Designing a minibinder against a NIPSNAP domain

The binder covers the face of a sheet and the adjoining helices of a NIPSNAP domain-containing protein from Chloroflexota. It has 72 residues, with two helices and their connecting loop meeting this surface. Every structure, and every effect of a sequence change, is inferred by computation rather than measured.

Target sequence, possibly one domain of the protein: MAIVERRIFYGKVGKRHLLIAQMRELDGLFQQFRIPFKTRLMSDFNSGSTDRIIFETEYDNPGDLEAAEAGGFSNPEAEQTFSQWSAKLNDLILYAEVNHWQNQD

Starting binder: GKEELRREIRRALRRLLRRIERKYIGSGGNNLFLWFIATTFVAALYVISEYIFEKTDDEEVYKKLLAILEAL

Folding the sequences together gives this model.
Amino acid sequence: MAIVERRIFYGKVGKRHLLIAQMRELDGLFQQFRIPFKTRLMSDFNSGSTDRIIFETEYDNPGDLEAAEAGGFSNPEAEQTFSQWSAKLNDLILYAEVNHWQNQD
Amino acid sequence: GKEELRREIRRALRRLLRRIERKYIGSGGNNLFLWFIATTFVAALYVISEYIFEKTDDEEVYKKLLAILEAL
């Protein structure tokens, strides 16, 4: 029973390569703070919006979310790092959406 | 029944998600940090809800879960 959190970022014109790099940095931060999310990064190929980036995290069980809370929310160093990272992300996008999916595999 | 309560729980979670989005996204700027935290909390509630559905068919448990979610 896995829940996929799909985040959709609508990038500013000309910022696609920076947005992709920014999202790859997030994977590095998860590793740095031992947050055990499974992640997937996809960029638009022919989906109707050329500057759209999809970043997914997958949560298999409650334990993954408890580990993420300890590594992220309850850790002041991680909180500051993620806050600074998110401010940079905000300069690259116009809008963001999120929705939740259940894997049926 | 169980499936109707399951759908109501998912609707409650979606309403919460939309409230968070309206709070932190748009309207003169984005607060992506709080958006990330709050929406991941909703993902945790989805995970917990599905765990409960897998563990029991007791509709009173589902009604209590729904009441908690609607109070958020």

Each trial applies binder swaps to the parent, the best design so far.

Problem 1. Binder Arg6 grazes target Gln102, Arg10 hydrogen-bonds to it, Arg18 has no steady partner, and Glu21 lies near the like-charged target Glu97. What do p.Arg6Leu, p.Arg10Leu, p.Arg18Ile and p.Glu21Lys do together?

Solution. Predicted binding is greatly reduced. Lys21 hydrogen-bonds to target Tyr95, but the other new residues make no steady contact. Losing the Gln102 bond may contribute, though no swap is isolated.

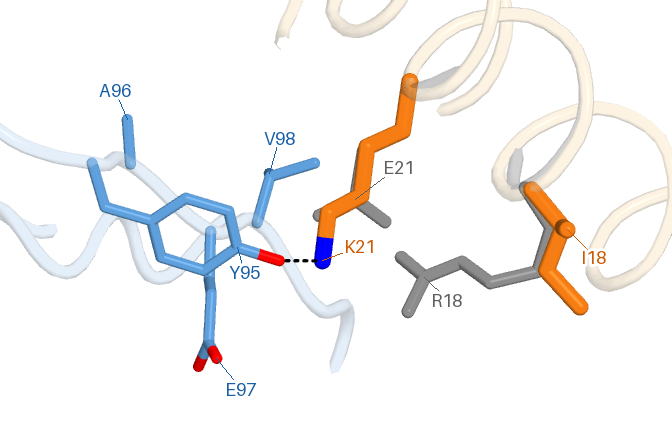
Swaps p.Glu21Lys and p.Arg18Ile with target Tyr95 to Val98; old side chains are gray, new ones orange and target residues blue. Throughout, dashed lines are the polar contacts of just the one model drawn; the text goes by what most predictions agree on, which may be fewer bonds.

Problem 2. Binder Leu32, in the second helix, rests against target Leu89, Asn90 and Ile93. How does p.Leu32Ala fare?

Solution. It is predicted to impair binding. Alanine touches target Ser86 instead, and binder Asn30 loses its hydrogen bonds to Asn90. A methyl group probably cannot fill leucine's place.

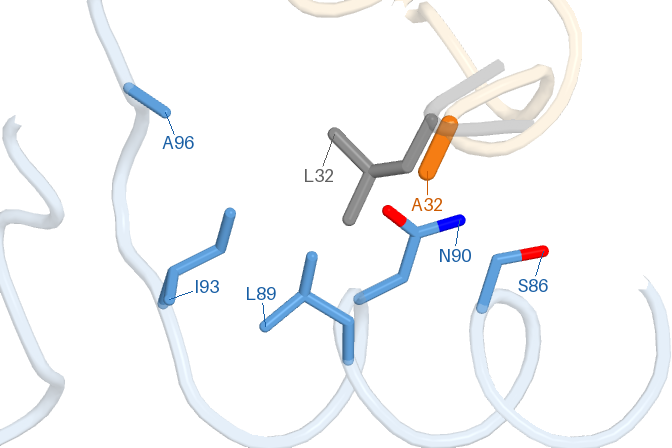
Swap p.Leu32Ala with target Ser86, Leu89, Asn90 and Ile93.

Problem 3. What about p.Leu32Thr, at the same contact with target Leu89, Asn90 and Ile93?

Solution. This is a poorer predicted binder. Threonine also settles against target Ser86, apparently too short for leucine's partners.

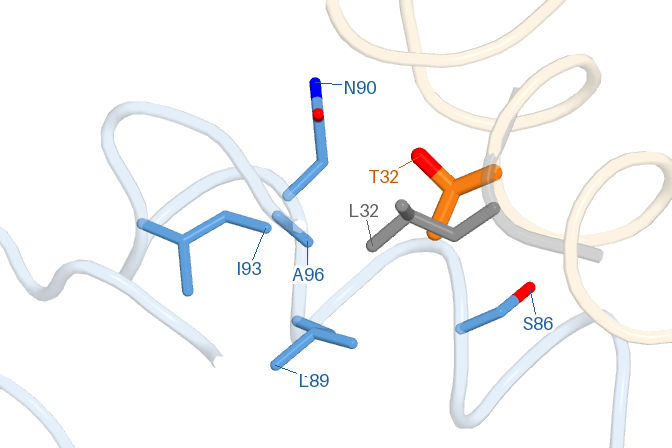
Swap p.Leu32Thr with target Ser86, Leu89, Asn90 and Ile93.

Problem 4. Binder Glu21 neighbors target Glu97, Asn30 bonds to Asn90, Thr39 bonds to Arg7 and touches Val98, and Tyr46 meets Ile3 and His100. What follows from p.Glu21Ile, p.Asn30Tyr, p.Thr39Asn and p.Tyr46Phe?

Solution. A far weaker binder is expected. The complex cannot be placed reliably, so contacts offer no explanation.

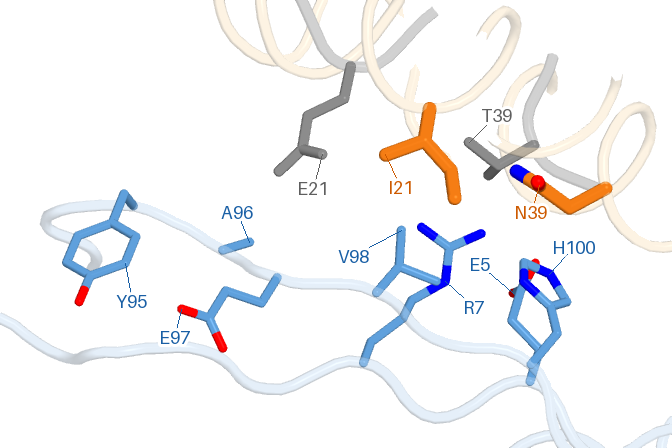
Swaps p.Thr39Asn and p.Glu21Ile with target Arg7, Glu97 and Val98.

Problem 5. How does p.Leu32Lys affect the packing on target Leu89, Asn90 and Ile93?

Solution. It is predicted to be severely damaging. Lysine reaches the same partners and hydrogen-bonds to Asn90, while binder Asn30 loses its bonds there. Length seems insufficient: a charge probably suits this greasy patch poorly.

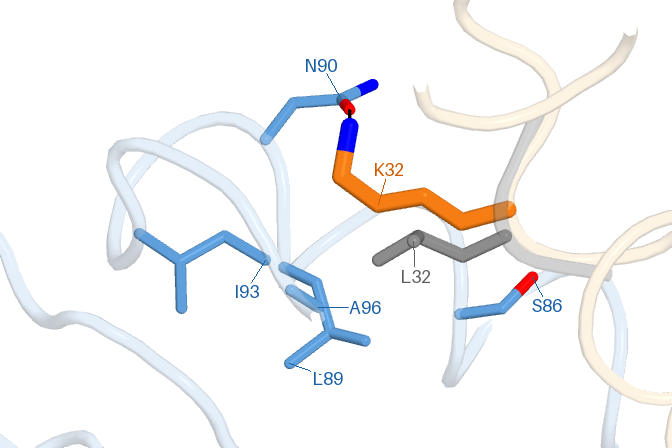
Swap p.Leu32Lys with target Leu89, Asn90 and Ile93.

Problem 6. Binder Ala44, in the second helix, touches target Leu65. What does p.Ala44Ser do?

Solution. Predicted binding is essentially unchanged, and the parent stays. Serine keeps that contact, its hydroxyl apparently adding little.

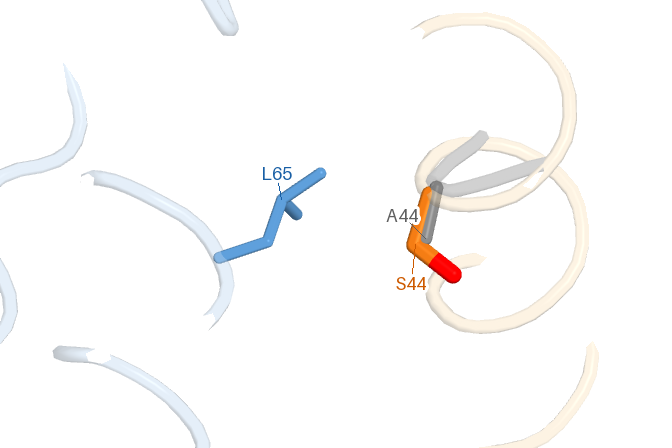
Swap p.Ala44Ser with target Leu65.

Problem 7. Binder Leu17 meets target Val98 and His100; Phe33 meets Glu79, Phe82 and Ser83; Phe36 meets Arg7, Phe9, Trp85 and Leu89; Thr39 bonds to Arg7. How do p.Leu17Phe, p.Phe33Leu, p.Phe36Tyr and p.Thr39Ile fare?

Solution. They are predicted to impair binding greatly. No dependable arrangement emerges, leaving the cause unresolved.

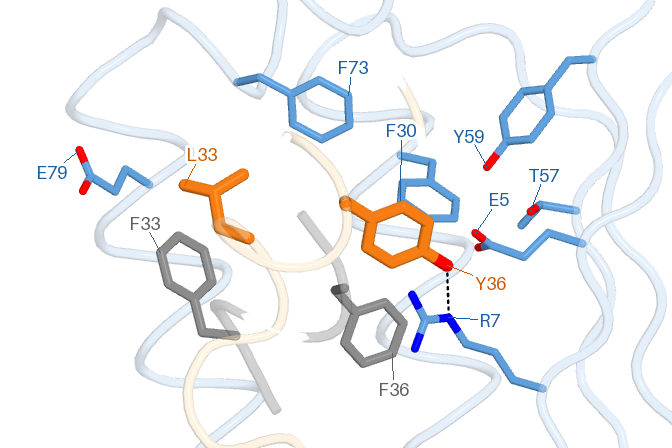
Swaps p.Phe36Tyr and p.Phe33Leu with target Arg7, Phe73 and Glu79.

Problem 8. Binder Ala44 has only target Leu65 as a partner. What happens with p.Ala44Phe?

Solution. It is predicted to improve binding and becomes the parent. The ring keeps Leu65 and adds target Phe37, Tyr59 and Asp64, although binder Val47 leaves Leu65. It likely fills a largely hydrophobic space that alanine and serine leave empty.

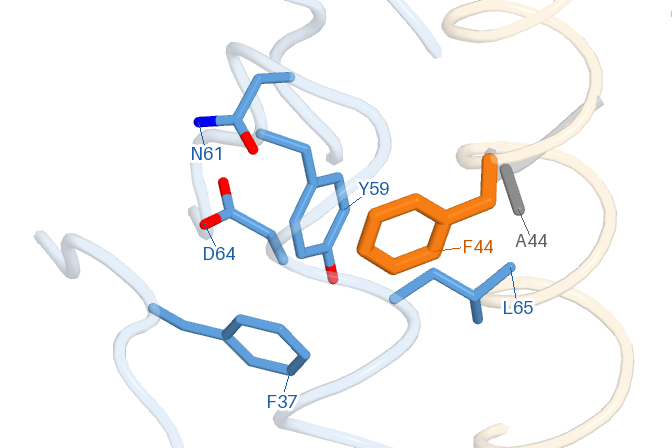
Swap p.Ala44Phe with target Phe37, Tyr59, Asp64 and Leu65.

Problem 9. Binder Glu21 and Ile25 skim target Tyr95 to Glu97, Phe44 occupies its new site, and Glu54 grazes target Met1. What comes of p.Glu21His, p.Ile25Tyr, p.Phe44Trp and p.Glu54Phe?

Solution. The set is predicted to be tolerated, without displacing the parent. Tyr25 bonds to the target Ala96 backbone, and Trp44 retains target Phe37, Tyr59 and Leu65. Binder Leu17, Asn30 and Leu32 shed contacts, so gains and losses may cancel.

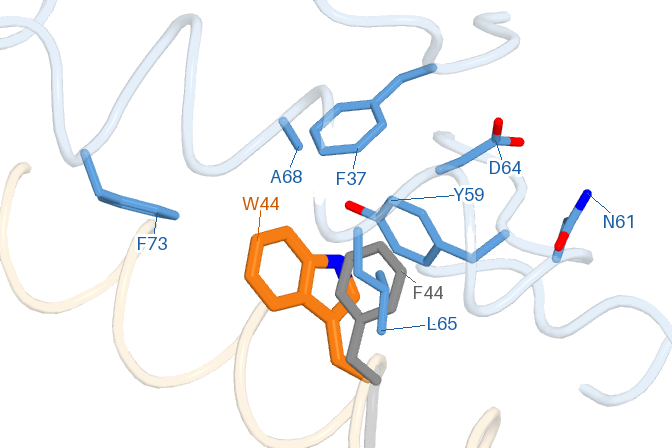
Swap p.Phe44Trp with target Phe37, Tyr59, Asp64 and Leu65.

Problem 10. Binder Leu17 lies on target Val98 and His100, Asn30 bonds to Asn90, and Phe36 and Phe44 sit among hydrophobic target residues. What do p.Leu17Glu, p.Asn30Leu, p.Phe36Arg and p.Phe44Pro do?

Solution. The result is a much poorer predicted binder, with no reliable placement. Charges in greasy sites and a proline within a helix are plausible, unseparated causes.

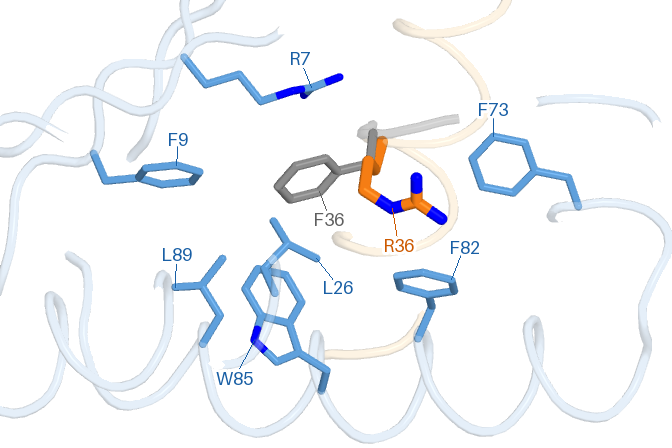
Swap p.Phe36Arg with target Arg7, Phe9, Trp85 and Leu89.

Problem 11. Binder Asn30, in the loop, hydrogen-bonds to target Asn90. How does p.Asn30Arg compare?

Solution. Predicted binding is about level, so the parent remains. Arginine bonds to Asn90 and the backbones of target Asn90, Ile93 and Leu94. Fixing a flexible side chain in place may offset the added bonds.

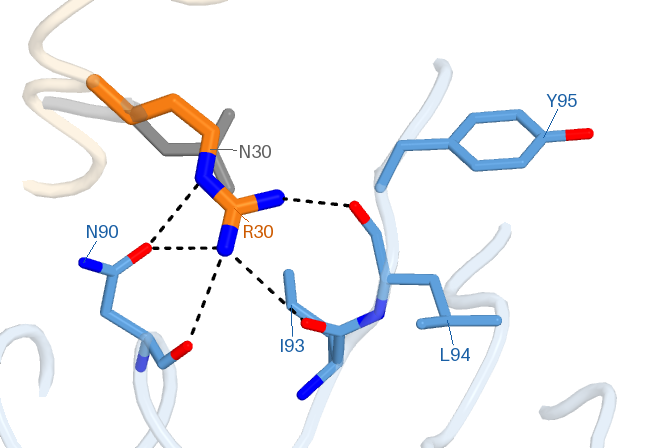
Swap p.Asn30Arg with target Asn90, Ile93 and Leu94.

Problem 12. Binder Phe33 lies against target Glu79, Phe82 and Ser83. What is the effect of p.Phe33Tyr?

Solution. It is predicted to be tolerated but is not kept. The ring holds the same partners, suggesting room for a hydroxyl.

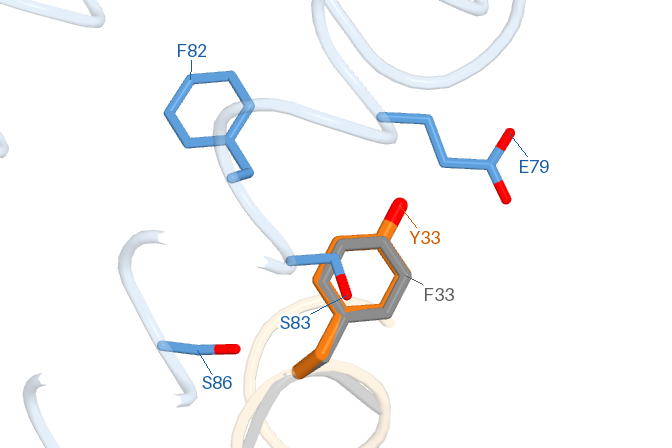
Swap p.Phe33Tyr with target Glu79, Phe82 and Ser83.

Problem 13. Binder Glu54 only brushes target Met1. What does p.Glu54Arg change?

Solution. Predicted binding is virtually unchanged, as is the parent. Arginine is equally peripheral, so charge here probably matters little.

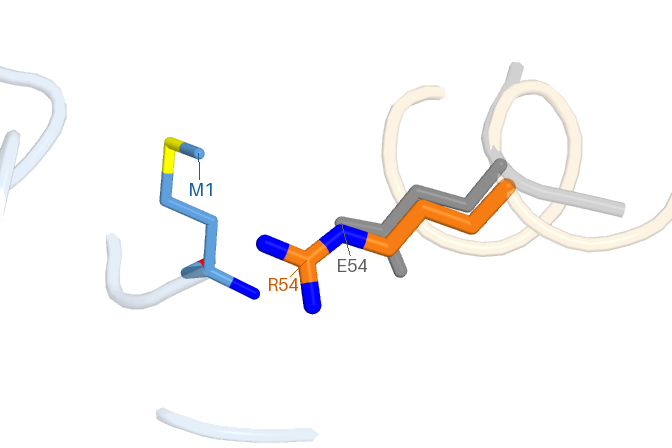
Swap p.Glu54Arg with target Met1.

Problem 14. Binder Leu32 still contacts target Leu89, Asn90 and Ile93. How does p.Leu32Val perform?

Solution. It is expected to be a weaker binder. Valine touches target Ser86 and Asn90 but misses Leu89 and Ile93. Taken together, the variants suggest that this site needs both reach and nonpolar character.

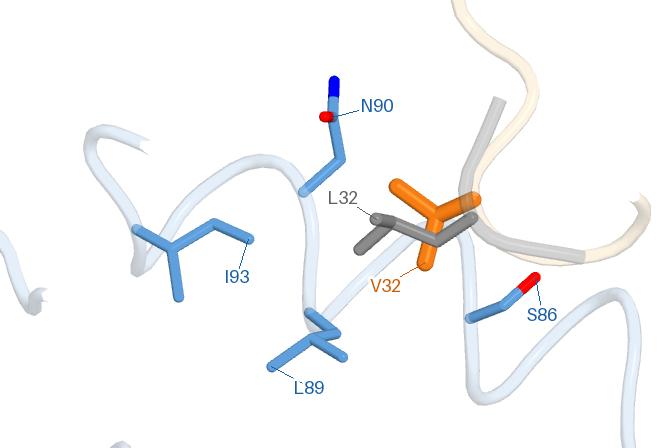
Swap p.Leu32Val with target Ser86, Leu89, Asn90 and Ile93.

Problem 15. Binder Val42 touches target His100; Ala43 touches Glu5, Tyr59 and His100; Phe44 touches Phe37, Tyr59, Asp64 and Leu65; Tyr51 touches Pro62. What follows from p.Val42Ala, p.Ala43Gly, p.Phe44Ile and p.Tyr51Phe?

Solution. Predicted binding is sharply reduced. Ala42 and Gly43 scarcely reach the target, Ile44 keeps only Leu65, and Phe51 retains Pro62. Shrinking three consecutive residues probably loosens the packing.

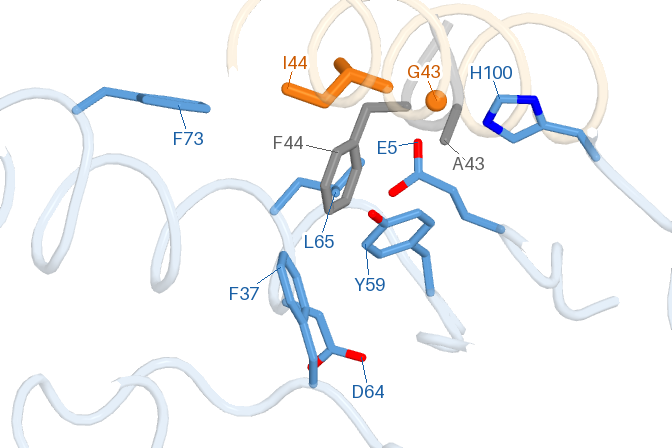
Swaps p.Phe44Ile and p.Ala43Gly with target Phe37, Tyr59, Leu65 and His100.

Problem 16. Binder Leu17, in the first helix, covers target Val98 and His100. What does p.Leu17Asn do?

Solution. It is predicted to be damaging. Asparagine hydrogen-bonds to His100 but leaves Val98, and binder Val42 and Tyr51 lose packing. The bond apparently cannot replace nonpolar cover.

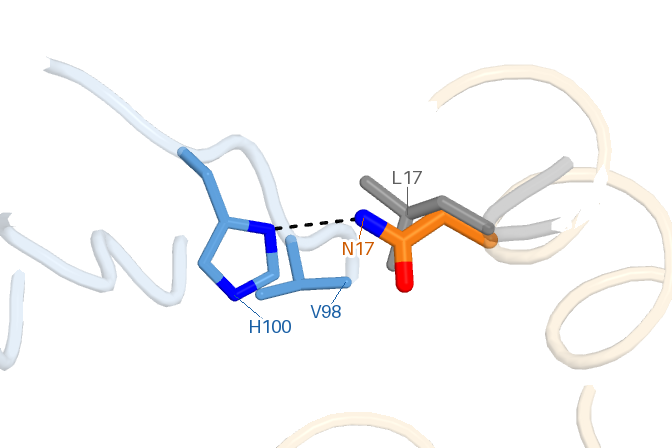
Swap p.Leu17Asn with target Val98 and His100.

Problem 17. Binder Glu21 skims target Ala96 and Glu97; Phe33 meets Glu79, Phe82 and Ser83; Ile37 touches Phe73; Glu50 bonds to Gln102. How do p.Glu21Gln, p.Phe33Tyr, p.Ile37Lys and p.Glu50Leu fare?

Solution. The combination is predicted to be advantageous and becomes the parent. Gln21 bonds to the target Ala96 backbone, Lys37 keeps Phe73 and forms a salt bridge with Glu79, and Leu50 lies against Ile3 and Gln102. Tyr33 keeps its partners and alone made little difference. Better charge matching with this acidic target may help, but no swap can take the credit.

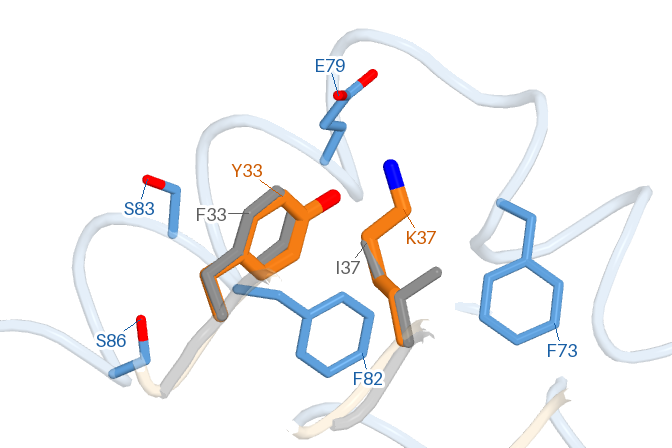
Swaps p.Phe33Tyr and p.Ile37Lys with target Phe73, Glu79, Phe82 and Ser83.

Problem 18. Binder Trp35 spans target Arg7, Phe9 and Ala96 to Val98; Thr39 bonds to Arg7; Phe44 meets Phe37, Tyr59, Asp64 and Leu65; Tyr46 meets Ile3 and His100. What comes of p.Trp35Arg, p.Thr39Val, p.Phe44Tyr and p.Tyr46Met?

Solution. A much weaker binder is expected. Arg35 only grazes target Ala96, Val39 lacks the Arg7 bond, and Tyr44 shifts to Pro62, Leu65 and Glu66, while Met46 keeps its partners. Several central contacts vanish together, which likely explains the drop.

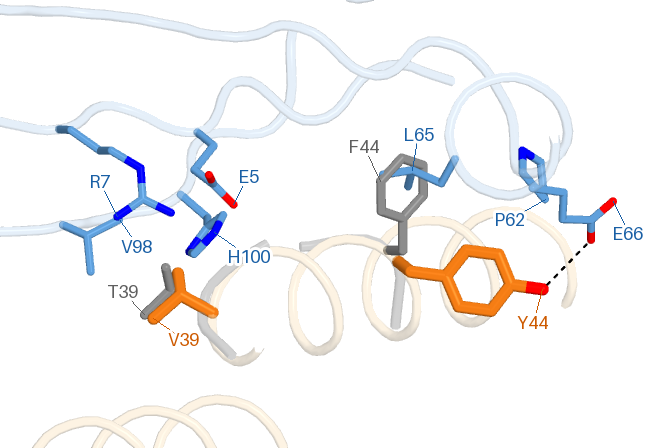
Swaps p.Phe44Tyr and p.Thr39Val with target Arg7, Leu65, Glu66 and Val98.

The best design comes from trial 17 and carries p.Glu21Gln, p.Phe33Tyr, p.Ile37Lys, p.Ala44Phe and p.Glu50Leu. It is a far better predicted binder than the start, with a confidently modelled interface.

Final binder: GKEELRREIRRALRRLLRRIQRKYIGSGGNNLYLWFKATTFVAFLYVISLYIFEKTDDEEVYKKLLAILEAL

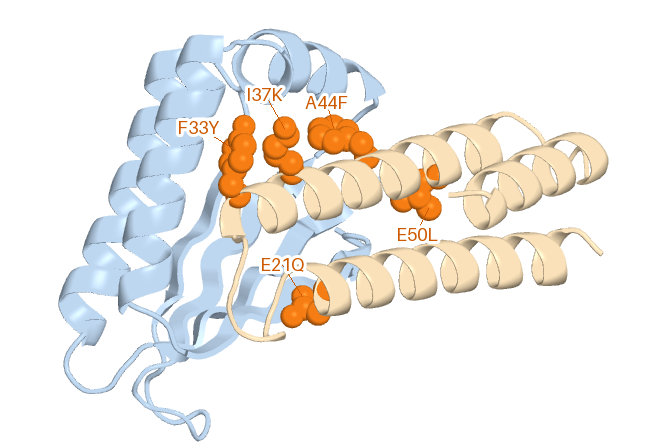
The final complex, with the target pale blue, the binder pale orange and side chains changed from the start as orange spheres.

The predictions favor hydrophobic side chains that fit. Single swaps support phenylalanine at binder position 44, against target Phe37, Tyr59 and Leu65; leucine at 32, against Leu89 and Ile93; and leucine at 17, over Val98 and His100. Binder Trp35, Phe36 and Thr39 surround target Arg7 and appear worth keeping, though they were changed only in groups. Binder Gln21, Lys37 near target Glu79, and Leu50 are likewise favored only as a set. Binder position 33 accepts phenylalanine or tyrosine, 30 asparagine or arginine, and 54 either charge. The predictions disfavor short or charged residues at 32, asparagine at 17, shrinking 42 to 44 together, and trading nonpolar packing for a hydrogen bond.